Researcher: The target is an anti-sigma factor antagonist from Actinoplanes, and the binder is a 68-residue minibinder.

Target sequence: MHVVSTPIYEIDSDVSPAGVLRVRLAGDFDMSVATELSESLVASARTPGVDRVVVDLEHTKFLDSHGLAALIAGFDAAVQEGRSFTVANAHGMVRQVLDITGLAEVLIAP

Starting binder: SSREMIRLLSLVLRGEEEEARRLVEENPELQEAFEAYEEAYREFGDDSDALVAAIIIRFRPYLRAYAQ

This is the structural model for those sequences.
């Protein structure tokens, strides 16, 4: 077999001087990666010096119920730390899933 | 409050049922949502995919009520 697979997903983050941690999710997020995503988002919410977590979904193509559970875990961790946690740039099927579940009203800033 | 509702949802999705029960004891308004979780668990049990989806969907009315 000669297939060299590219990563199906990436989680990449950086922090600004203003204490905003941007977490970029690229690719497909389902049960197979949900634990890694959940741990990453919870750790992001607990990062010293961070006041706000923004999860950037611009390059997220798929997010199932396990991916949603990971977002919920991150949000909960942020609330416990007294920090904001929002998602940005949700579109397509991902935005529809957030709307249908009622999570857009919680996670997307007005 | 929406914060406590999301806290409950997070706990039950992680299987932290003891902590979820304590939260409901401190916040009785969460009782109906917790019962919705219990119904999902009785129906789907160890089928992780179905259970997680069922919990999230069953919480929708409670998330919408608190988002207002």
């Amino acid at each position: 077999m000669h297939v060299v697979s590219t990563p199906i997903y990436e989680i990449d983050s950086d922090v600004s001087p203003a204490g905003v941690l941007r977490v970029r999710l690229a690719g497909d997020f389902d049960m197979s990666v949900a634990t890694e995503l959940s741990e990453s988002l919870v750790a992001s919410a607990r990062t010293p010096g961070v006041d706000r977590v923004v999860v950037d979904l611009e390059h997220t193509k798929f997010l199932d119920s396990h991916g949603l559970a990971a977002l919920i875990a991150g949000f909960d961790a942020a609330v416990q730390e007294g920090r904001s946690f929002t998602v940005a740039n949700a579109h397509g099927m991902v935005r529809q899933v957030l709307d249908i579940t009622g999570l857009a009203e919680v996670l997307i800033a007005p | 409050s929406s914060r406590e509702m999301i806290r409950l949802l997070s706990l039950v999705l992680r299987g932290e049922e003891e902590e979820a029960r304590r939260l409901v004891e401190e916040n009785p308004e969460l009782q109906e949502a917790f019962e919705a979780y219990e119904e999902a668990y009785r129906e789907f049990g160890d089928d992780s995919d179905a259970l997680v989806a069922a919990i999230i969907i069953r919480f929708r009315p409670y998330l919408r009520a608190y988002a207002q």

Where on the target does the binder sit?

Modeller: On a mostly helical surface. Target residues Leu68, Ala69, Ile72, Ala73, Phe75, Val79, Leu103 and Val106 make it largely nonpolar, while Ser65, His66, Asp76, Gln80 and Glu105 offer polar partners. The binder meets it with helices 1 and 4. Nothing here is measured: the structures and all effects on binding are computed predictions.

Researcher: Does the R7K mutant bind more tightly or more loosely than the starting design, our first reference?

Modeller: Neither; it is predicted to bind about as well. Binder Arg7, in helix 1, forms a salt bridge with target Asp76, whereas lysine only grazes Asp76 and Gln80. Keeping a positive charge nearby may be enough, or the bridge may contribute little. Arg7 stays.

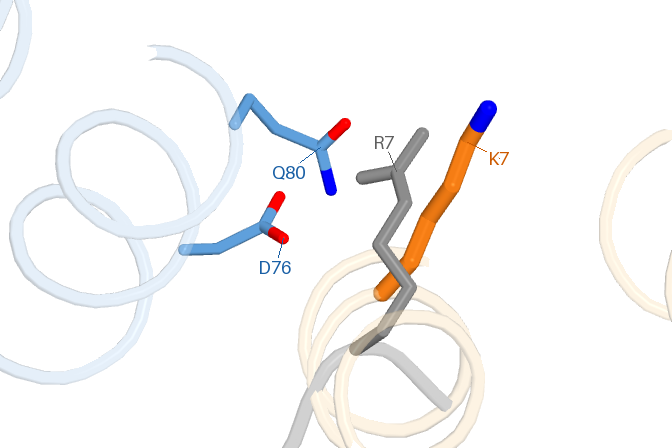
R7K beside target Asp76 and Gln80, with the old side chain gray, the new one orange and the target's residues blue. Each close-up shows one of several predicted models, with close polar atoms joined by dashes; a bond that most other predictions lack is treated as absent in the text.

Researcher: How does R14H look for binding?

Modeller: Promising: predicted binding improves. Binder Arg14, in helix 1, also pairs with target Asp76. Histidine gives that up and rests against target Ala69 and Ala73, whose small side chains plausibly leave room for a compact ring. Elsewhere, binder Arg3 gains a hydrogen bond to target Gln80, and binder Arg64 loses its salt bridge to target Glu105. This mutant becomes the reference.

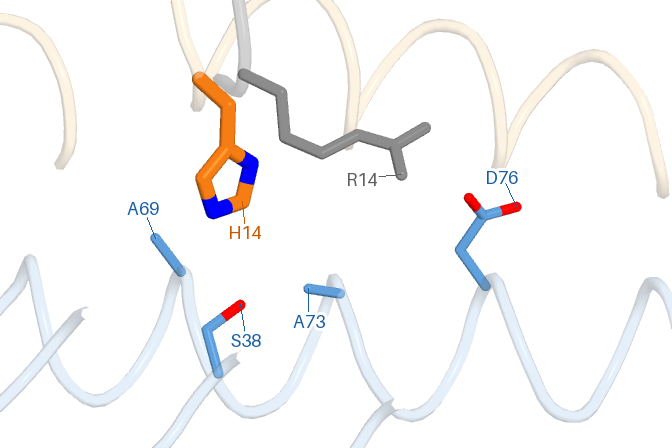
R14H with target Ser38, Ala69, Ala73 and Asp76.

Researcher: Does adding V52N leave less affinity than the reference has?

Modeller: No, it is predicted to hold more. In binder helix 4, valine and asparagine both lie against target Ser65. The visible difference is at binder Asp49, which trades a hydrogen bond to target His66 for one to Ser65. An amide may suit this polar edge of the site better than a nonpolar branch, though that is an inference. The reference is now R14H+V52N.

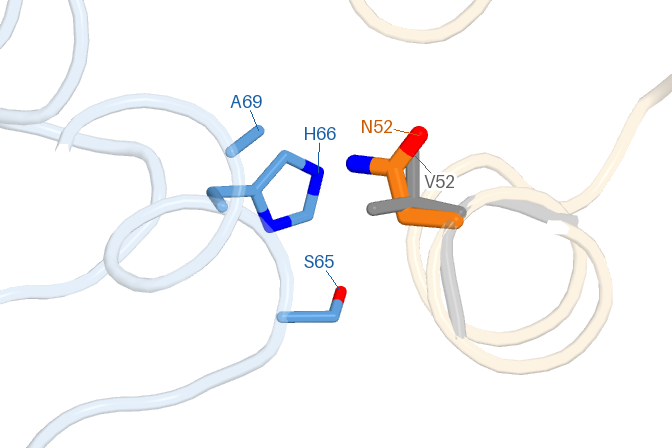
V52N with target Ser65, His66 and Ala69.

Researcher: Is binding tighter or looser with R64Q?

Modeller: Neither; the modelled binding is about the same. In the current reference, binder Arg64 in helix 4 again forms a salt bridge with target Glu105. The shorter, neutral glutamine finds no lasting partner. Water competes well for charged groups, which may explain why the pair is dispensable. The edit is not carried forward.

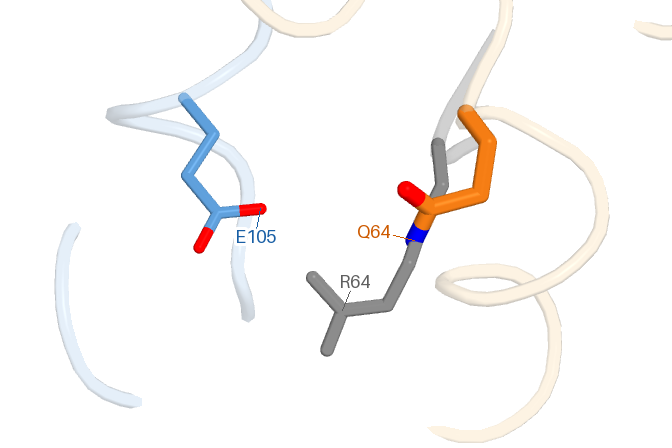
R64Q with target Glu105.

Researcher: How does Y66L look?

Modeller: Unremarkable, with predicted binding essentially unchanged. The ring of binder Tyr66, near the end of helix 4, leans on target Phe75, Val79 and Val106, and leucine keeps no steady hold on them. However, binder Ile6 picks up target Val79, and binder Ala67 meets target Glu105, perhaps offsetting the loss. The reference keeps Tyr66.

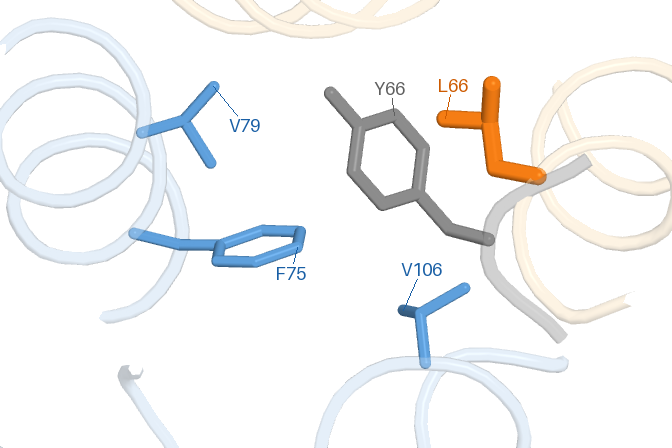
Y66L with target Phe75, Val79 and Val106.

Researcher: Does the S48D mutant retain less affinity than the reference?

Modeller: No, it is expected to retain about the same. Binder Ser48, in helix 4, hydrogen-bonds to target His66, while aspartate only brushes Ser65 and His66. Binder Asp49 also loses its backbone hydrogen bond to target Ser65 and its contact with His66. This polar edge seems to tolerate some loosening. Ser48 stays.

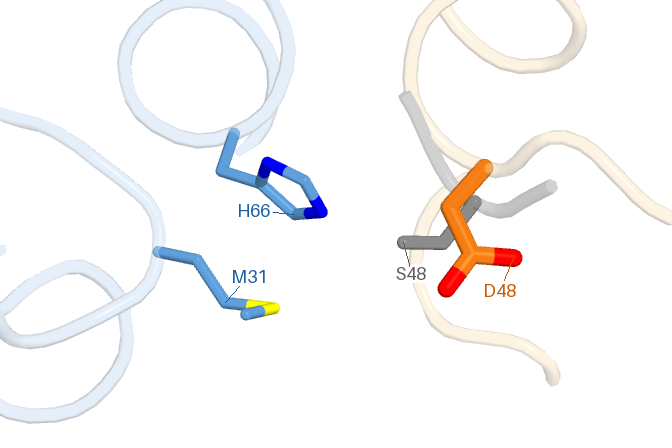
S48D with target Met31 and His66.

Researcher: Does L63K make the binder hold more tightly or more loosely?

Modeller: Far more loosely, according to the prediction. Binder Leu63, in helix 4, sits against target Val106. Lysine instead lies along target Glu105 and forms a salt bridge with it, while binder Ile6 gains contact with target Val79. The likely cost is replacing a hydrophobic contact with a charged group that prefers water, and the new ion pair does not appear to repay it. The edit is dropped.

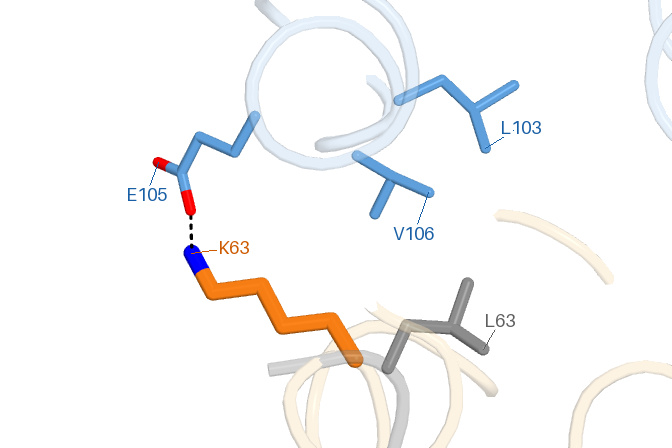
L63K with target Leu103, Glu105 and Val106.

Researcher: How does L63V, at the same position, look for binding?

Modeller: Unremarkable: computed binding stays level. Valine is shorter than leucine but still reaches target Val106. Taken with the lysine mutant, this suggests that nonpolar character matters more at binder position 63 than exact shape. Leu63 remains in the reference.

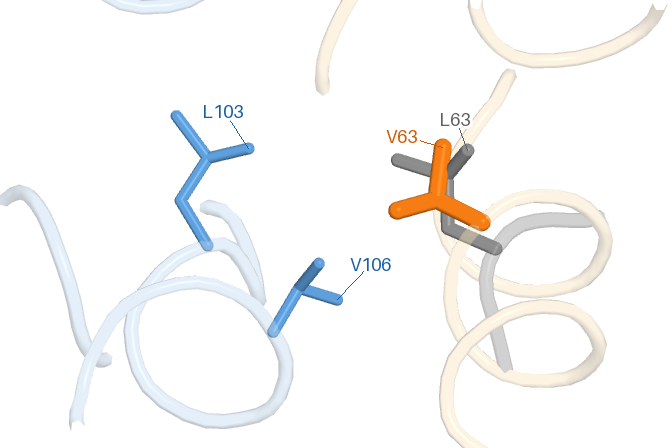
L63V with target Leu103 and Val106.

Researcher: Does S10N cost any affinity?

Modeller: No, predicted affinity is about the same. In the reference, binder Ser10 in helix 1 touches target Asp76. Asparagine keeps that contact, adds a hydrogen bond to it and reaches target Ala73, but binder His14 loses its own contact with Ala73. One neighbour may simply be taking over the other's surface. The edit is not kept.

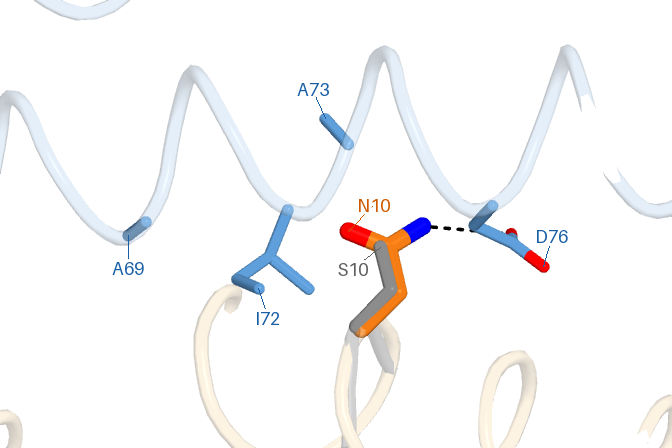
S10N with target Ala69, Ile72, Ala73 and Asp76.

Researcher: Does the Y62W mutant bind more tightly or more loosely?

Modeller: More tightly than the reference, as modelled. Neither tyrosine nor tryptophan at binder position 62, in helix 4, makes a persistent contact with the target. The only gain is binder Ala67 settling against target Glu105, so the contacts do not really explain the result. The larger ring might steady the binder's own fold, but that is conjecture. The reference becomes R14H+V52N+Y62W.

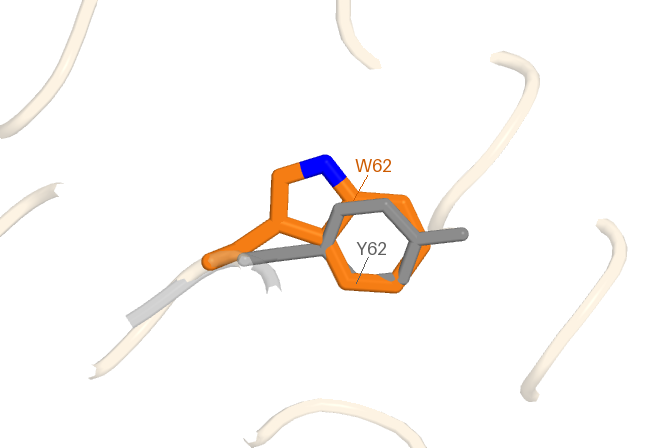
Y62W, with no target residue near enough to be drawn.

Researcher: How does L13F look for binding?

Modeller: Poor; predicted binding deteriorates sharply. Binder Leu13, in helix 1, nestles against target Ala69 and Ile72, and phenylalanine has the same partners, so the contacts alone give no reason. A plausible reading is that the space against this target helix fits leucine but not a bulkier, rigid ring. Leu13 stays.

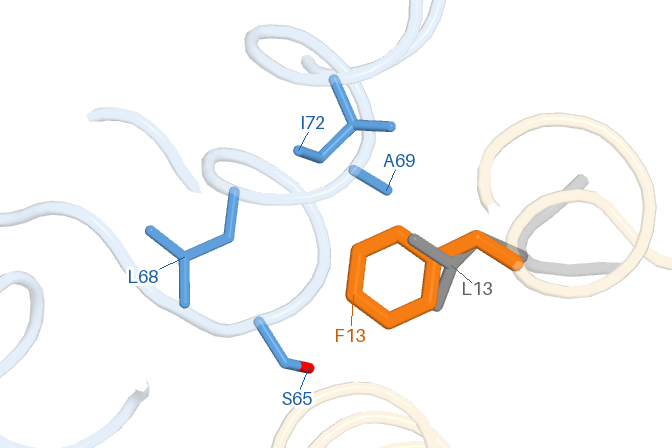
L13F with target Ser65, Leu68, Ala69 and Ile72.

Researcher: Does the I56M mutant retain less affinity than the reference?

Modeller: No, its computed affinity is much the same. Binder Ile56, in helix 4, fits among target Leu68, Ile72, Thr101 and Leu103. Methionine exchanges Ile72 for target Ser65 and keeps the rest. Binder Asp49 also gains a hydrogen bond to target His66 and loses its backbone bond to Ser65. A flexible nonpolar chain apparently covers this patch adequately. The reference keeps Ile56.

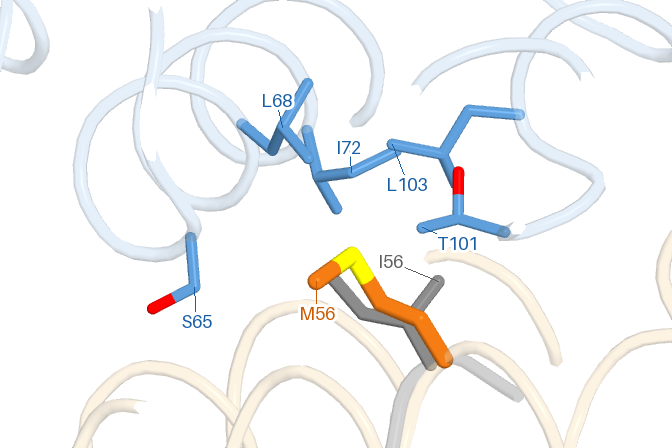
I56M with target Ser65, Leu68, Ile72, Thr101 and Leu103.

Researcher: Is binding tighter or looser with A54S?

Modeller: Neither; it is expected to bind about as well. Binder position 54 lies in helix 4 but does not consistently touch the target as either alanine or serine. The added hydroxyl presumably has nothing to engage across the interface. Ala54 stays.

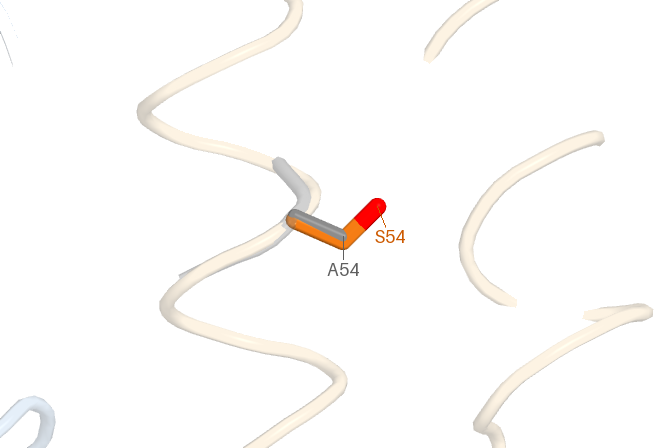
A54S, with no target residue close enough to show.

Researcher: How does R3M look?

Modeller: Unremarkable, with modelled binding about level. Binder Arg3, early in helix 1, makes a backbone hydrogen bond to target Gln80. With methionine, that gives way to packing against target Val79 and Gln80. The exchange may be roughly even, and the positive charge seems unnecessary here. The edit is left out.

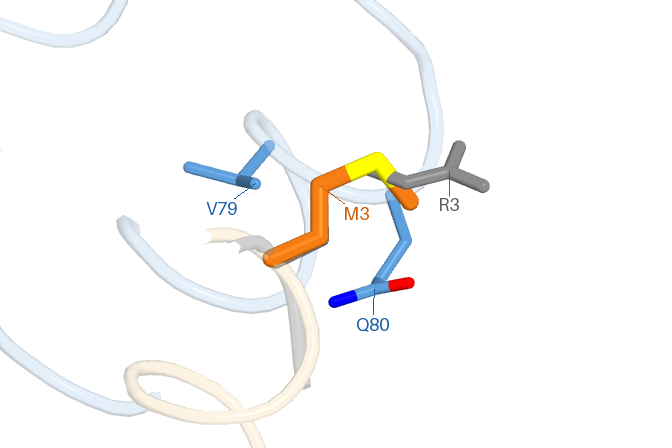
R3M with target Val79 and Gln80.

Researcher: Does D49Q leave the binder with less affinity?

Modeller: No, it is predicted to retain about the same. Binder Asp49, in helix 4, sits close to the like charge of target Asp64. Glutamine removes that pairing and touches Asp64, while preserving the hydrogen bonding to target Ser65 and the contact with His66. The repulsion is probably mild, perhaps screened by water. Asp49 stays.

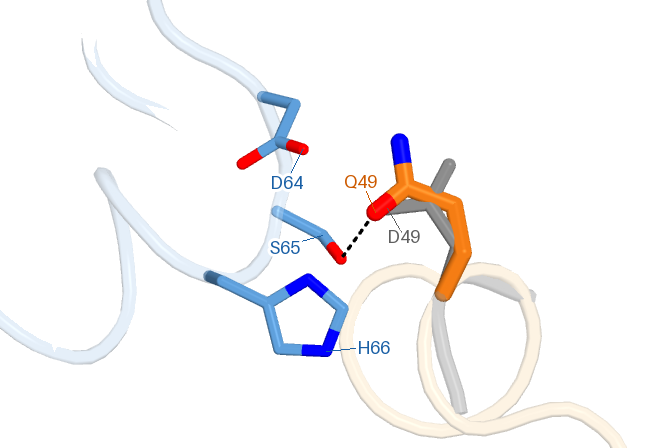
D49Q with target Asp64, Ser65 and His66.

Researcher: Does the I6Q mutant bind more tightly or more loosely than the reference?

Modeller: Much more loosely, by prediction. Binder Ile6, in helix 1, presses against target Phe75 and Asp76. The glutamine mutant cannot be placed reliably on the target, so its contacts are unknown. I infer that a polar amide is a poor substitute for a hydrophobic side chain beside the Phe75 ring. The reference keeps Ile6.

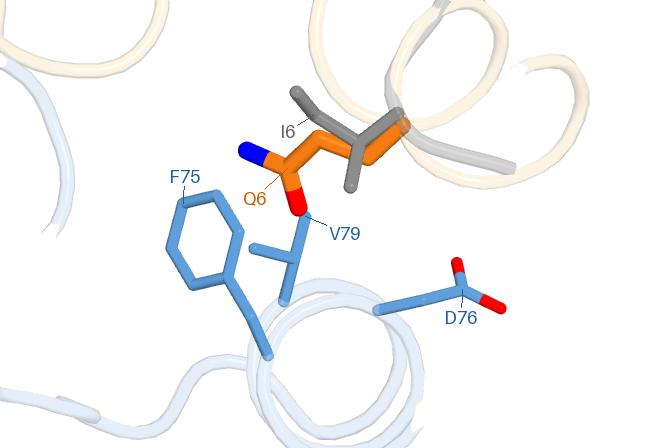
I6Q, laid onto the reference's pose, with target Phe75, Asp76 and Val79.

Researcher: How does S10N look now that the reference includes Y62W?

Modeller: Unremarkable again, with predicted binding unchanged. Where binder Ser10 simply touches target Asp76, asparagine adds a hydrogen bond and a contact with target Ala73, and binder His14 again lets go of Ala73. The same trade appears in both backgrounds, so an extra hydrogen bond need not be a net gain. Ser10 stays.

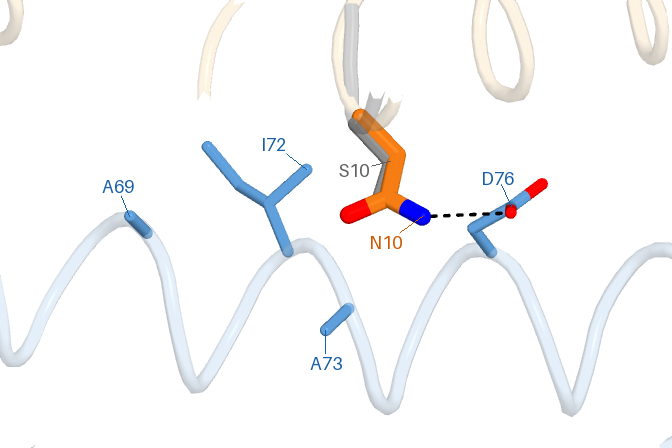
S10N in the Y62W background, with target Ala69, Ile72, Ala73 and Asp76.

Researcher: Does the A65E mutant retain less affinity?

Modeller: No, the expected affinity is about equal. Neither alanine nor glutamate at binder position 65, in helix 4, stays in touch with the target, so the new charge probably faces solvent. The reference is unchanged.

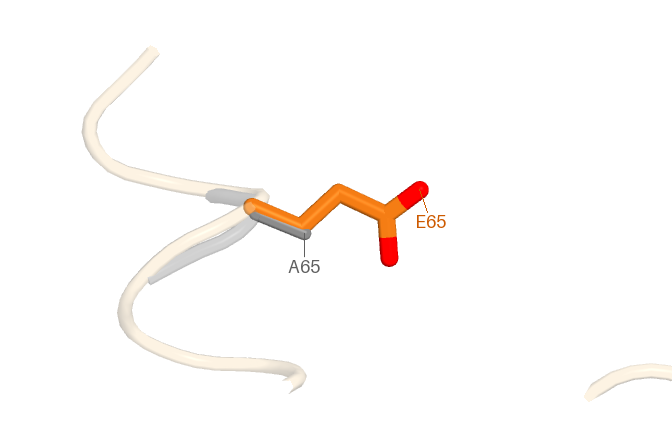
A65E, with no target residue within drawing range.

Researcher: Which design ranks best overall?

Modeller: R14H+V52N+Y62W, which is predicted to bind far better than the start and has a confidently modelled interface. In it, binder His14 also hydrogen-bonds to the backbone of target Ala69.

Final binder: SSREMIRLLSLVLHGEEEEARRLVEENPELQEAFEAYEEAYREFGDDSDALNAAIIIRFRPWLRAYAQ

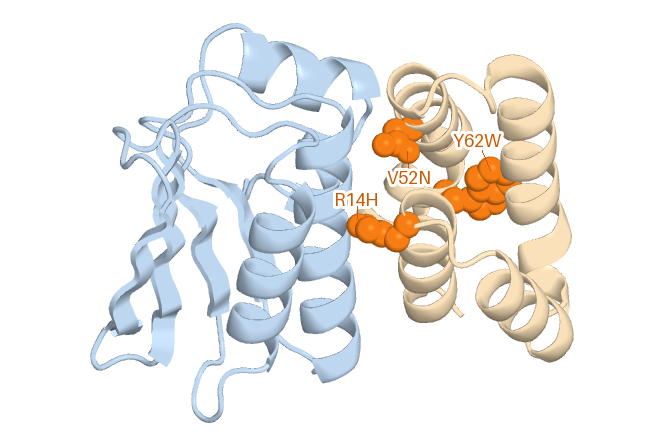
The whole final complex, with the target pale blue, the binder pale orange and the side chains changed by R14H+V52N+Y62W as orange spheres.

Researcher: What does this target want from a binder?

Modeller: The predictions favor well-fitted aliphatic side chains on both contacting helices: binder Ile6 against target Phe75, binder Leu13 against target Ala69 and Ile72, and leucine or valine at binder position 63 against target Val106. Isoleucine or methionine at binder position 56 covers the patch around target Leu68 and Leu103.

They also favor binder His14 over the target's alanines, binder Asn52 beside target Ser65, and binder Trp62, whose benefit seems indirect. Binder Arg60 hydrogen-bonds to the backbone of target Ile100 in both the start and the final design, but no mutant tests its worth. The polar contacts at binder positions 3, 7, 10, 48, 49 and 64 each tolerate the substitution tried.

What the predictions warn against is a polar amide at binder position 6, an aromatic ring at 13, and a positive charge at 63, even when that charge brings a salt bridge.